The target was the cellobiose-specific phosphotransferase enzyme IIA component from Clostridia, part of a bacterial sugar uptake system. The site was a largely helical surface of mixed nonpolar, polar and charged residues, and the binder was an antibody Fv.

Target sequence: MDLERDILNLITYSGEATSLSIEAIEYARNGEFAKAEDCFKEADEKLIMAHKVQTSLMHREAAGESFSMSILLVHAQDHLMNSITTNTLAKEFVKVFSELESLKKKGEA

Starting design: VH: QITLKESGPTLVKPTQTLTLTCTFSGFSDSFRYAQVSWIRQPPGKALEWLALIHEDLVLGNNPSLKSRLTVTKDTSKNQVVLTMTNMDPVDTATYYCARFLSGGKFDYWGQGTLVTVSS VL: DIQMTQSPSSLSTSVGDRVTITCRASQGDSEGLAWYQQKPGKAPKLLIYEASTLQSGVASRFSGSGSGTDFTFTISSLQPEDVATYFCQQSFVLPSTFGQGTKLEIK

Predicted complex (target, then binder):
Amino acid sequence: MDLERDILNLITYSGEATSLSIEAIEYARNGEFAKAEDCFKEADEKLIMAHKVQTSLMHREAAGESFSMSILLVHAQDHLMNSITTNTLAKEFVKVFSELESLKKKGEA
Amino acid sequence: QITLKESGPTLVKPTQTLTLTCTFSGFSDSFRYAQVSWIRQPPGKALEWLALIHEDLVLGNNPSLKSRLTVTKDTSKNQVVLTMTNMDPVDTATYYCARFLSGGKFDYWGQGTLVTVSS
Amino acid sequence: DIQMTQSPSSLSTSVGDRVTITCRASQGDSEGLAWYQQKPGKAPKLLIYEASTLQSGVASRFSGSGSGTDFTFTISSLQPEDVATYFCQQSFVLPSTFGQGTKLEIK
């Protein structure tokens, strides 16, 4: 069925994962590391859902289904790839903020 | 803290066009990728979903109102704008903007603005 | 469009009582249900999503269950601050649609 629904799901899951990943950085910058981790847990769940949609599309194409390429489908793929990169980098930034917080506590001791 | 706030006129005459603005504040860097809906609630009645927008792309509209709705998003201003033409007294409602998350859930809501349509 | 039918329309009960509210979707394939609390003059507050997942920061006395077309929302022990209107919402089938609400009061 429904390529339009698959495109919507890709955009939605990917956009949410990106937004949550950016929010996690801000929580960590403010010292709220538990909230940052909650954001990453939710972002990871959305990336899993986005990957499932992408994997289904790839299997259907490999099985011979012909898809009409559209700018919107390409846009959805770009969102997925951007969300993966953003999530990966956000996790590294949170690690940096965690180390900075640790160094600040040692300096106060 | 993420917050949304609706702004615009509270009184509109029949046939006029309503324009409401939702301003997103807090984690503004995430706003570009946030999905936002407009939702209204007539007095004493159920909530009615109006539209969903991501970036500058409208992902869906309420089909009964599609010809009357325009929704745009301006990431530089952290704003989503609803325009609704040919207002009628039945459109009297509290209008909300809300952040849409996958699974169809709305986790952050604006306070709402009551729009009354009368002569 | 998926119609959401909520029952009961109002409920009056005592502090400490168990409260049960139900929603029925008009189509059997509806999935991903959310429950909201709304106090007078306020925006809705998300309590539960995906039928049974508790939103972060929401008290554990709130719970949800169900699948397909029939869903249940429960408050295990009613507290005074729980006086509000509660309603369900179906997700992922646009247009998103909401139940008409259940007004909960304390005797």

All structures and effects on binding were computed from a model's assessment of the interface, not measured. Residues were numbered sequentially along each chain, not by an antibody scheme.

## Variant 1: heavy-chain 101 and 102

Replacing heavy-chain leucine 101 with arginine and serine 102 with asparagine left predicted affinity about level with the start. Arg101 stayed against target Glu16 and added a salt bridge to Glu23. Asn102 kept serine's target partners, Tyr13, Glu16 and Lys46, and also hydrogen-bonded to Thr12. The extra polar contacts brought no net benefit, so the start remained the working design.

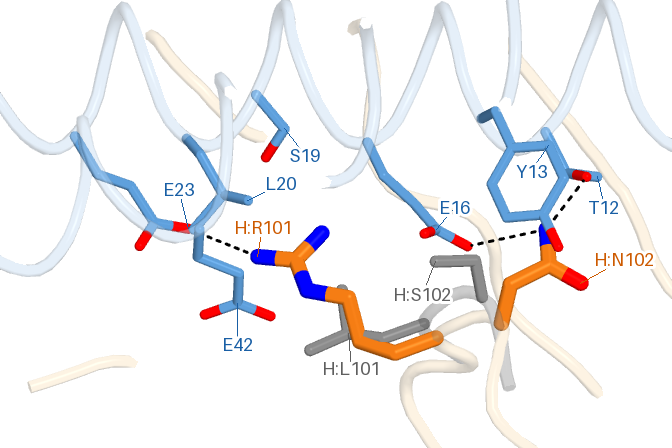
Heavy-chain leucine 101 to arginine and serine 102 to asparagine, old side chains gray and new orange, with target residues including Tyr13, Glu16 and Glu23 in blue. Each close-up shows one of several predicted models, with close polar atoms joined by dashes; the text counts only contacts that most of the models share.

## Variant 2: heavy-chain 35

The heavy-chain glutamine 35 to proline variant was predicted to bind more tightly and became the working design. Glutamine had hydrogen-bonded to the backbone of target Thr12, whereas proline laid its nonpolar ring against Ile11 and Thr12. Heavy-chain His54, Glu55 and Leu57 also gained contacts with target His75, suggesting that the neighboring loop sat better.

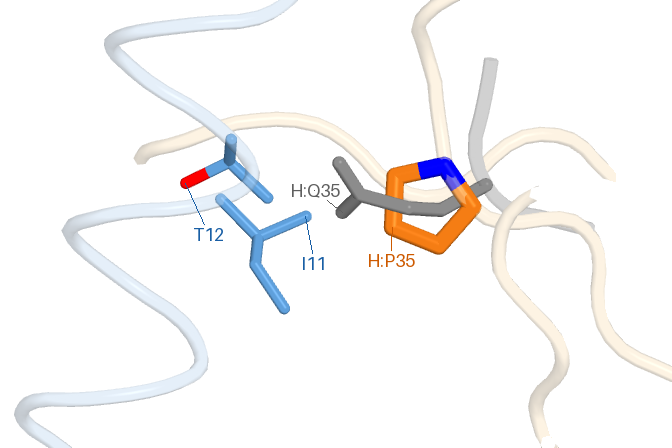
Heavy-chain glutamine 35 to proline, with target Ile11 and Thr12.

## Variant 3: light-chain 94

Changing light-chain leucine 94 to asparagine decreased predicted affinity. Leucine had rested against target Leu8, a natural hydrophobic partner, but the polar asparagine found no lasting contact. The binder shifted, and two new salt bridges apparently did not compensate for heavy-chain Pro35 leaving target Ile11 and Thr12.

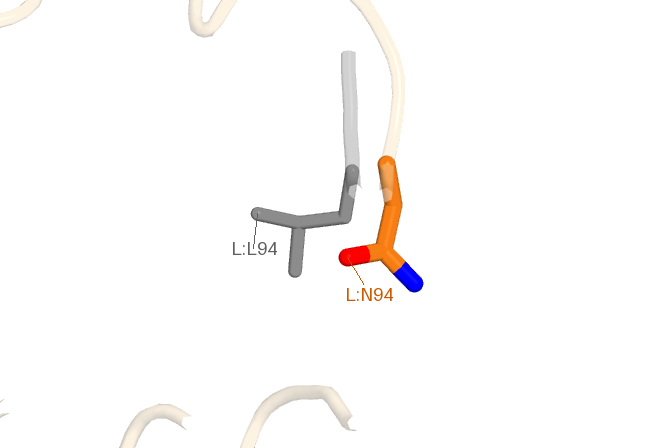
Light-chain leucine 94 to asparagine, with no target residue near enough to draw.

## Variant 4: heavy-chain 35

With heavy-chain proline 35 changed to serine, the antibody was predicted to bind worse. The small polar side chain only grazed target Thr12, giving up proline's packing there and on Ile11. Heavy-chain His54 also lost its hydrogen bond to target His75, and Pro35 was retained.

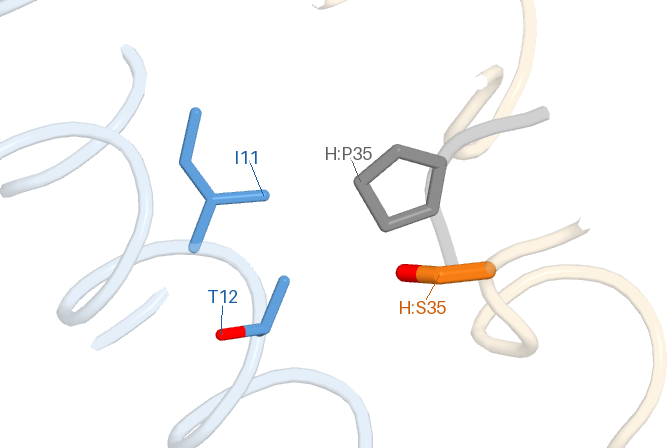
Heavy-chain proline 35 to serine, with target Ile11 and Thr12.

## Variant 5: heavy-chain 102

Heavy-chain serine 102 to arginine made the antibody far less likely to bind, by the model. Serine had fitted against target Tyr13 while hydrogen-bonding to Glu16 and Lys46. The variant could not be placed reliably, so crowding by the long arginine, or repulsion from target Lys46, remained only a plausible explanation.

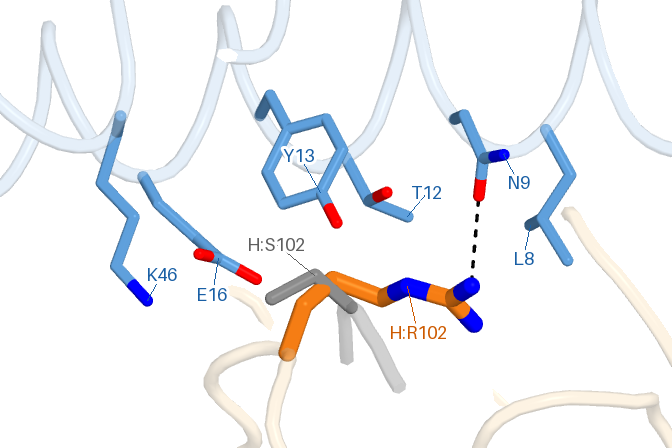
Heavy-chain serine 102 to arginine, with target Tyr13, Glu16 and Lys46.

## Variant 6: heavy-chain 54 and 100

Heavy-chain histidine 54 to leucine, together with phenylalanine 100 to histidine, left predicted binding about the same. In a shifted pose, position 54 traded target Ile11, His75 and His79 for Gly15, and position 100 left Thr12. New contacts, including heavy-chain Tyr33 against target His79, may have offset the losses. Neither replacement was kept.

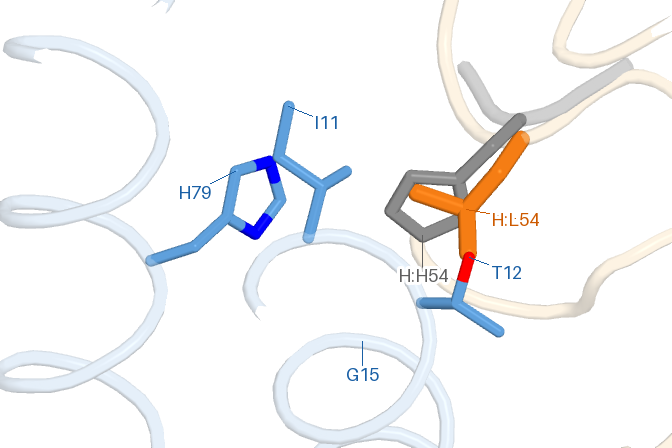
Heavy-chain histidine 54 to leucine, with target Ile11, Gly15 and His79.

## Variant 7: heavy-chain 52 and 102

Combining heavy-chain leucine 52 to isoleucine with serine 102 to tyrosine sharply decreased predicted affinity. No dependable complex emerged. Leu52 had only brushed target Leu8, so suspicion fell on the bulky ring replacing serine's compact hydrogen-bonding group, although the two effects were not separated.

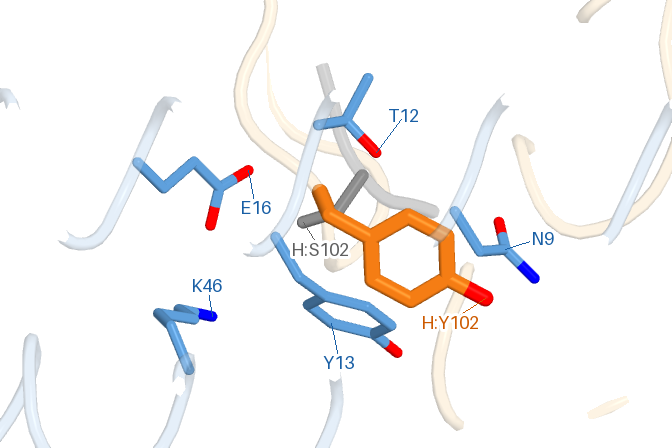
Heavy-chain serine 102 to tyrosine, with target Tyr13, Glu16 and Lys46.

## Variant 8: heavy-chain 57 and 59

The variant carrying heavy-chain leucine 57 to aspartate and leucine 59 to lysine was predicted to bind much more weakly. Leu57 had covered target Ile71, Leu72 and His75, while Leu59 had covered Leu8 and Ile11. The new pose was uncertain, but charged groups are costly to strip of water and probably suited these mostly hydrophobic patches poorly.

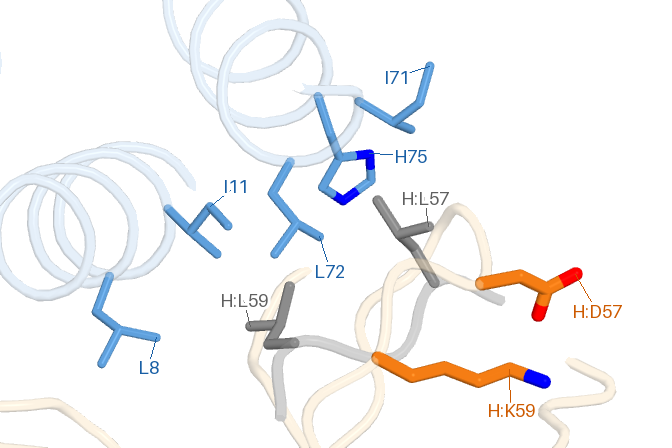
Heavy-chain leucine 57 to aspartate and leucine 59 to lysine, with target Leu8, Ile11, Ile71 and Leu72.

## Variant 9: heavy-chain 27 and 54

With heavy-chain phenylalanine 27 to asparagine and histidine 54 to aspartate, predicted affinity increased, and both entered the working design. Asp54 hydrogen-bonded to target His75 and His79, where histidine had bonded only to His75. Asn27 gave up most of phenylalanine's contact with target Glu26. A carboxylate is a good partner for histidines, but either replacement could have supplied the gain.

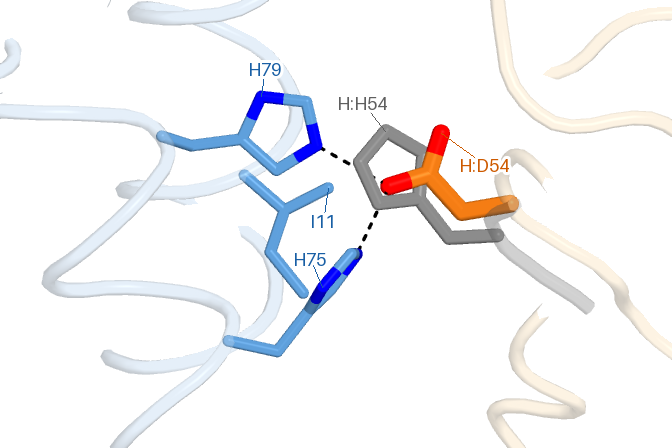
Heavy-chain histidine 54 to aspartate, with target Ile11, His75 and His79.

## Variant 10: heavy-chain 101 and light-chain 94

Heavy-chain leucine 101 to isoleucine and light-chain leucine 94 to tyrosine gave a variant predicted to bind worse. Ile101 preserved the contact with target Glu16, but Tyr94 lost leucine's packing and backbone hydrogen bond with target Glu4. That made the light-chain replacement the likelier cause.

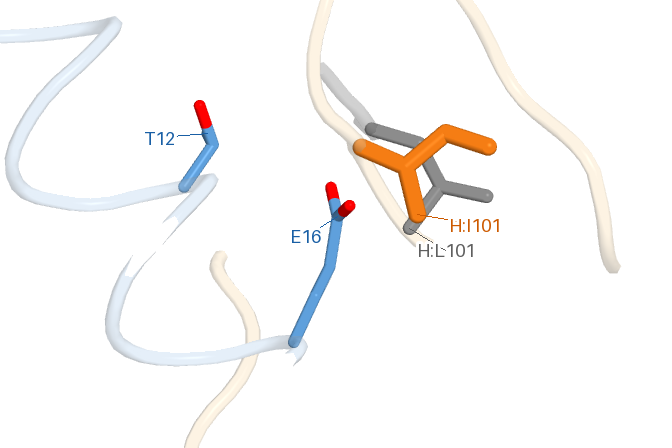
Heavy-chain leucine 101 to isoleucine, with target Thr12 and Glu16.

## Variant 11: heavy-chain 35

Changing heavy-chain proline 35 to methionine lowered predicted affinity. Methionine lay against target Ile11 and Thr12, whereas proline by now only skimmed Ile11. However, heavy-chain Leu57 lost target Ile71, and heavy-chain Phe100 lost Thr12. Proline's value may therefore have lain in a compact, rigid shape that accommodated its neighbors.

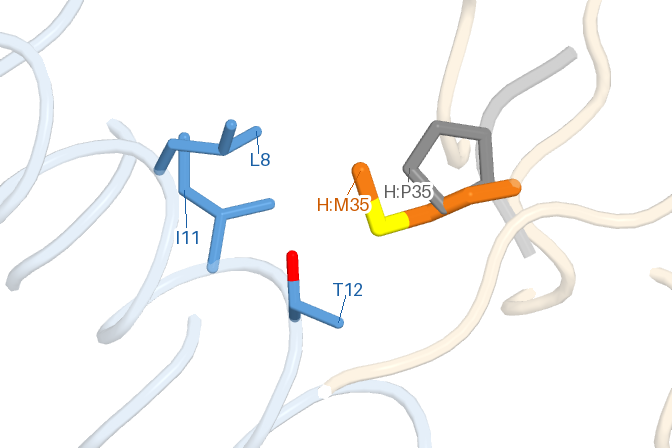
Heavy-chain proline 35 to methionine, with target Leu8, Ile11 and Thr12.

## Variant 12: heavy-chain 30 and 101

Heavy-chain serine 30 to arginine plus leucine 101 to tyrosine made binding less likely, by the model. Arg30 turned a hydrogen bond with target Glu23 into a salt bridge, and Tyr101 met target Glu16 as leucine had. These contacts did not explain the decline.

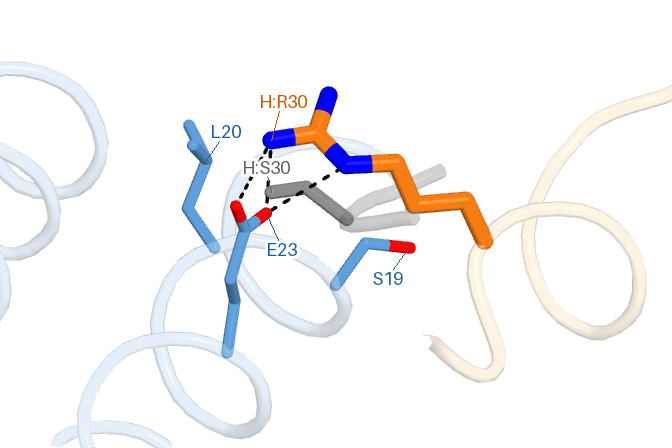
Heavy-chain serine 30 to arginine, with target Ser19, Leu20 and Glu23.

## Variant 13: heavy-chain 54

The heavy-chain aspartate 54 to leucine variant was predicted to bind far more weakly. Leucine touched target Ile11 and His79 but could not replace the hydrogen bonds to His75 and His79. Their loss probably mattered in this pose. Leucine had been tolerated in variant 6, but alongside a second replacement and a repositioned binder.

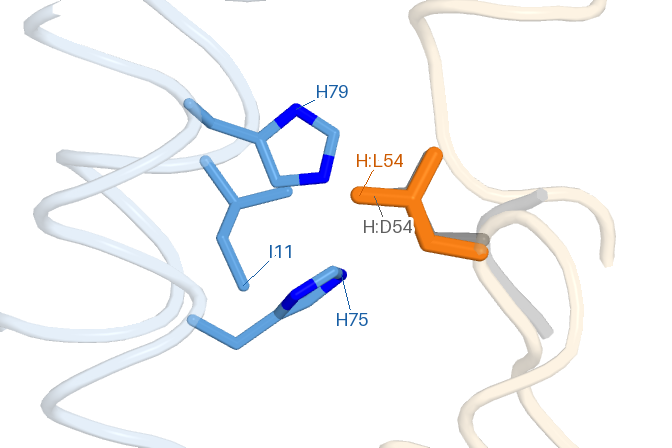
Heavy-chain aspartate 54 to leucine, with target Ile11, His75 and His79.

## Variant 14: heavy-chain 31 and 33

Changing heavy-chain phenylalanine 31 and tyrosine 33 both to histidine left predicted affinity essentially unchanged. His31 lost phenylalanine's packing against target Glu16 and Leu20. His33 settled against target Gly15 and Thr18, whereas tyrosine had merely brushed Ser19. Loss and gain may have cancelled, and the working design stood.

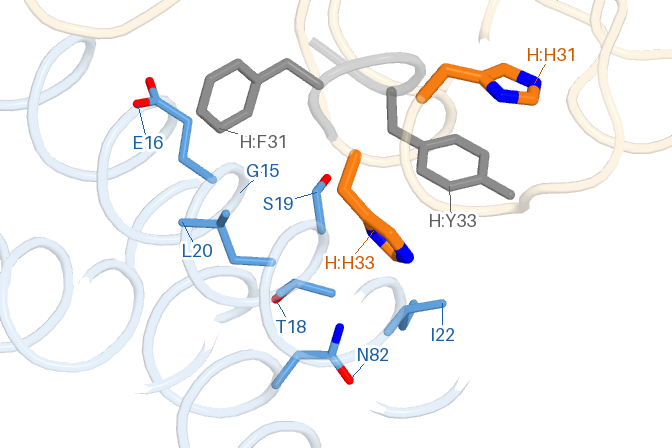
Heavy-chain phenylalanine 31 and tyrosine 33 to histidine, with target Gly15, Glu16, Thr18 and Leu20.

## Variant 15: heavy-chain 54 and 101

With heavy-chain aspartate 54 to histidine and leucine 101 to alanine, the antibody was predicted to bind better, and both were carried forward. The restored His54 contacted target Ile11, His75 and His79, hydrogen-bonding only to His75, and heavy-chain Pro35 regained Ile11. Ala101 kept little of leucine's contact with target Glu16. Trimming that side chain may have eased the fit, though neither replacement was tested alone.

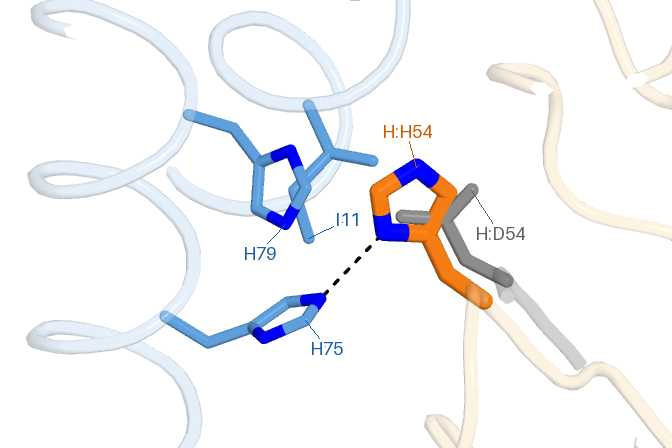
Heavy-chain aspartate 54 to histidine, with target Ile11, His75 and His79.

## Variant 16: light-chain 93

Light-chain valine 93 to serine made little difference to predicted binding and was not adopted. Valine had leaned on target Met1, while serine only grazed Glu4. Packing at the very tip of the target chain apparently counted for little.

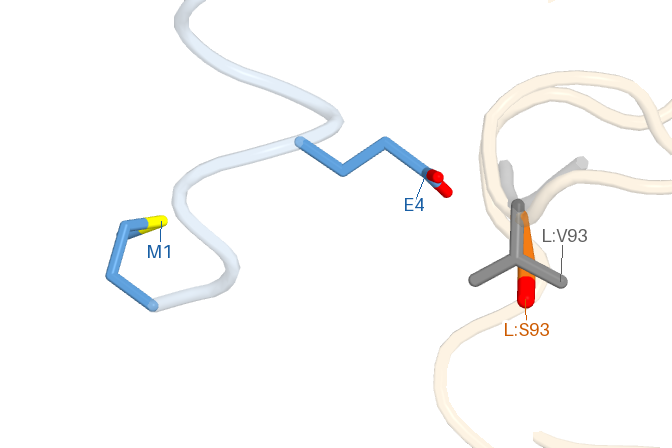
Light-chain valine 93 to serine, with target Met1 and Glu4.

## Variant 17: heavy-chain 33 and 54

Heavy-chain tyrosine 33 to valine with histidine 54 to alanine greatly decreased predicted affinity. Tyrosine had spanned target Gly15, Thr18 and Ile22, of which valine reached only Gly15. Ala54 lost the hydrogen bond to target His75 and most of histidine's packing. Removing both rings probably left too little surface in contact.

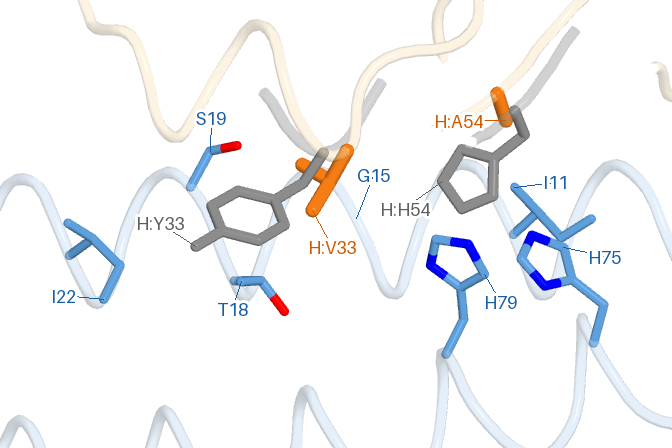
Heavy-chain tyrosine 33 to valine and histidine 54 to alanine, with target Gly15, Ile22, His75 and His79.

## The design and its interface

Variant 15 was the best overall and was predicted to bind far better than the start. It carried three heavy-chain replacements: phenylalanine 27 to asparagine, glutamine 35 to proline and leucine 101 to alanine. Its interface was modelled confidently, although heavy-chain Asp29 lay near the like-charged target Glu26.

Final design: VH: QITLKESGPTLVKPTQTLTLTCTFSGNSDSFRYAPVSWIRQPPGKALEWLALIHEDLVLGNNPSLKSRLTVTKDTSKNQVVLTMTNMDPVDTATYYCARFASGGKFDYWGQGTLVTVSS VL: DIQMTQSPSSLSTSVGDRVTITCRASQGDSEGLAWYQQKPGKAPKLLIYEASTLQSGVASRFSGSGSGTDFTFTISSLQPEDVATYFCQQSFVLPSTFGQGTKLEIK

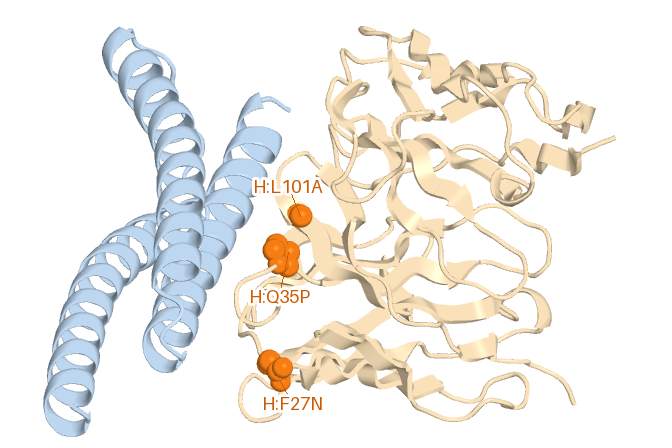
The whole final complex, target pale blue and binder pale orange, with side chains that differ from the start as orange spheres.

On the heavy chain, the predictions favored compact proline at 35 against target Ile11 and Thr12, and leucines at 57 and 59 over target Ile71, Leu72 and Ile11. They preferred a hydrogen-bonding residue at 54, histidine or aspartate, facing target His75 and His79. Position 102 suited small polar serine or asparagine beside target Glu16 and Lys46, and position 33 probably benefited from a ring. On the light chain, they favored leucine at 94, near target Glu4 and Leu8.

The predictions argued against bulk at heavy-chain 102, charging 57 and 59 together, or shrinking 33 and 54 together. Added salt bridges accompanied no predicted gain, so preserving close packing and the existing hydrogen bonds appeared to matter more.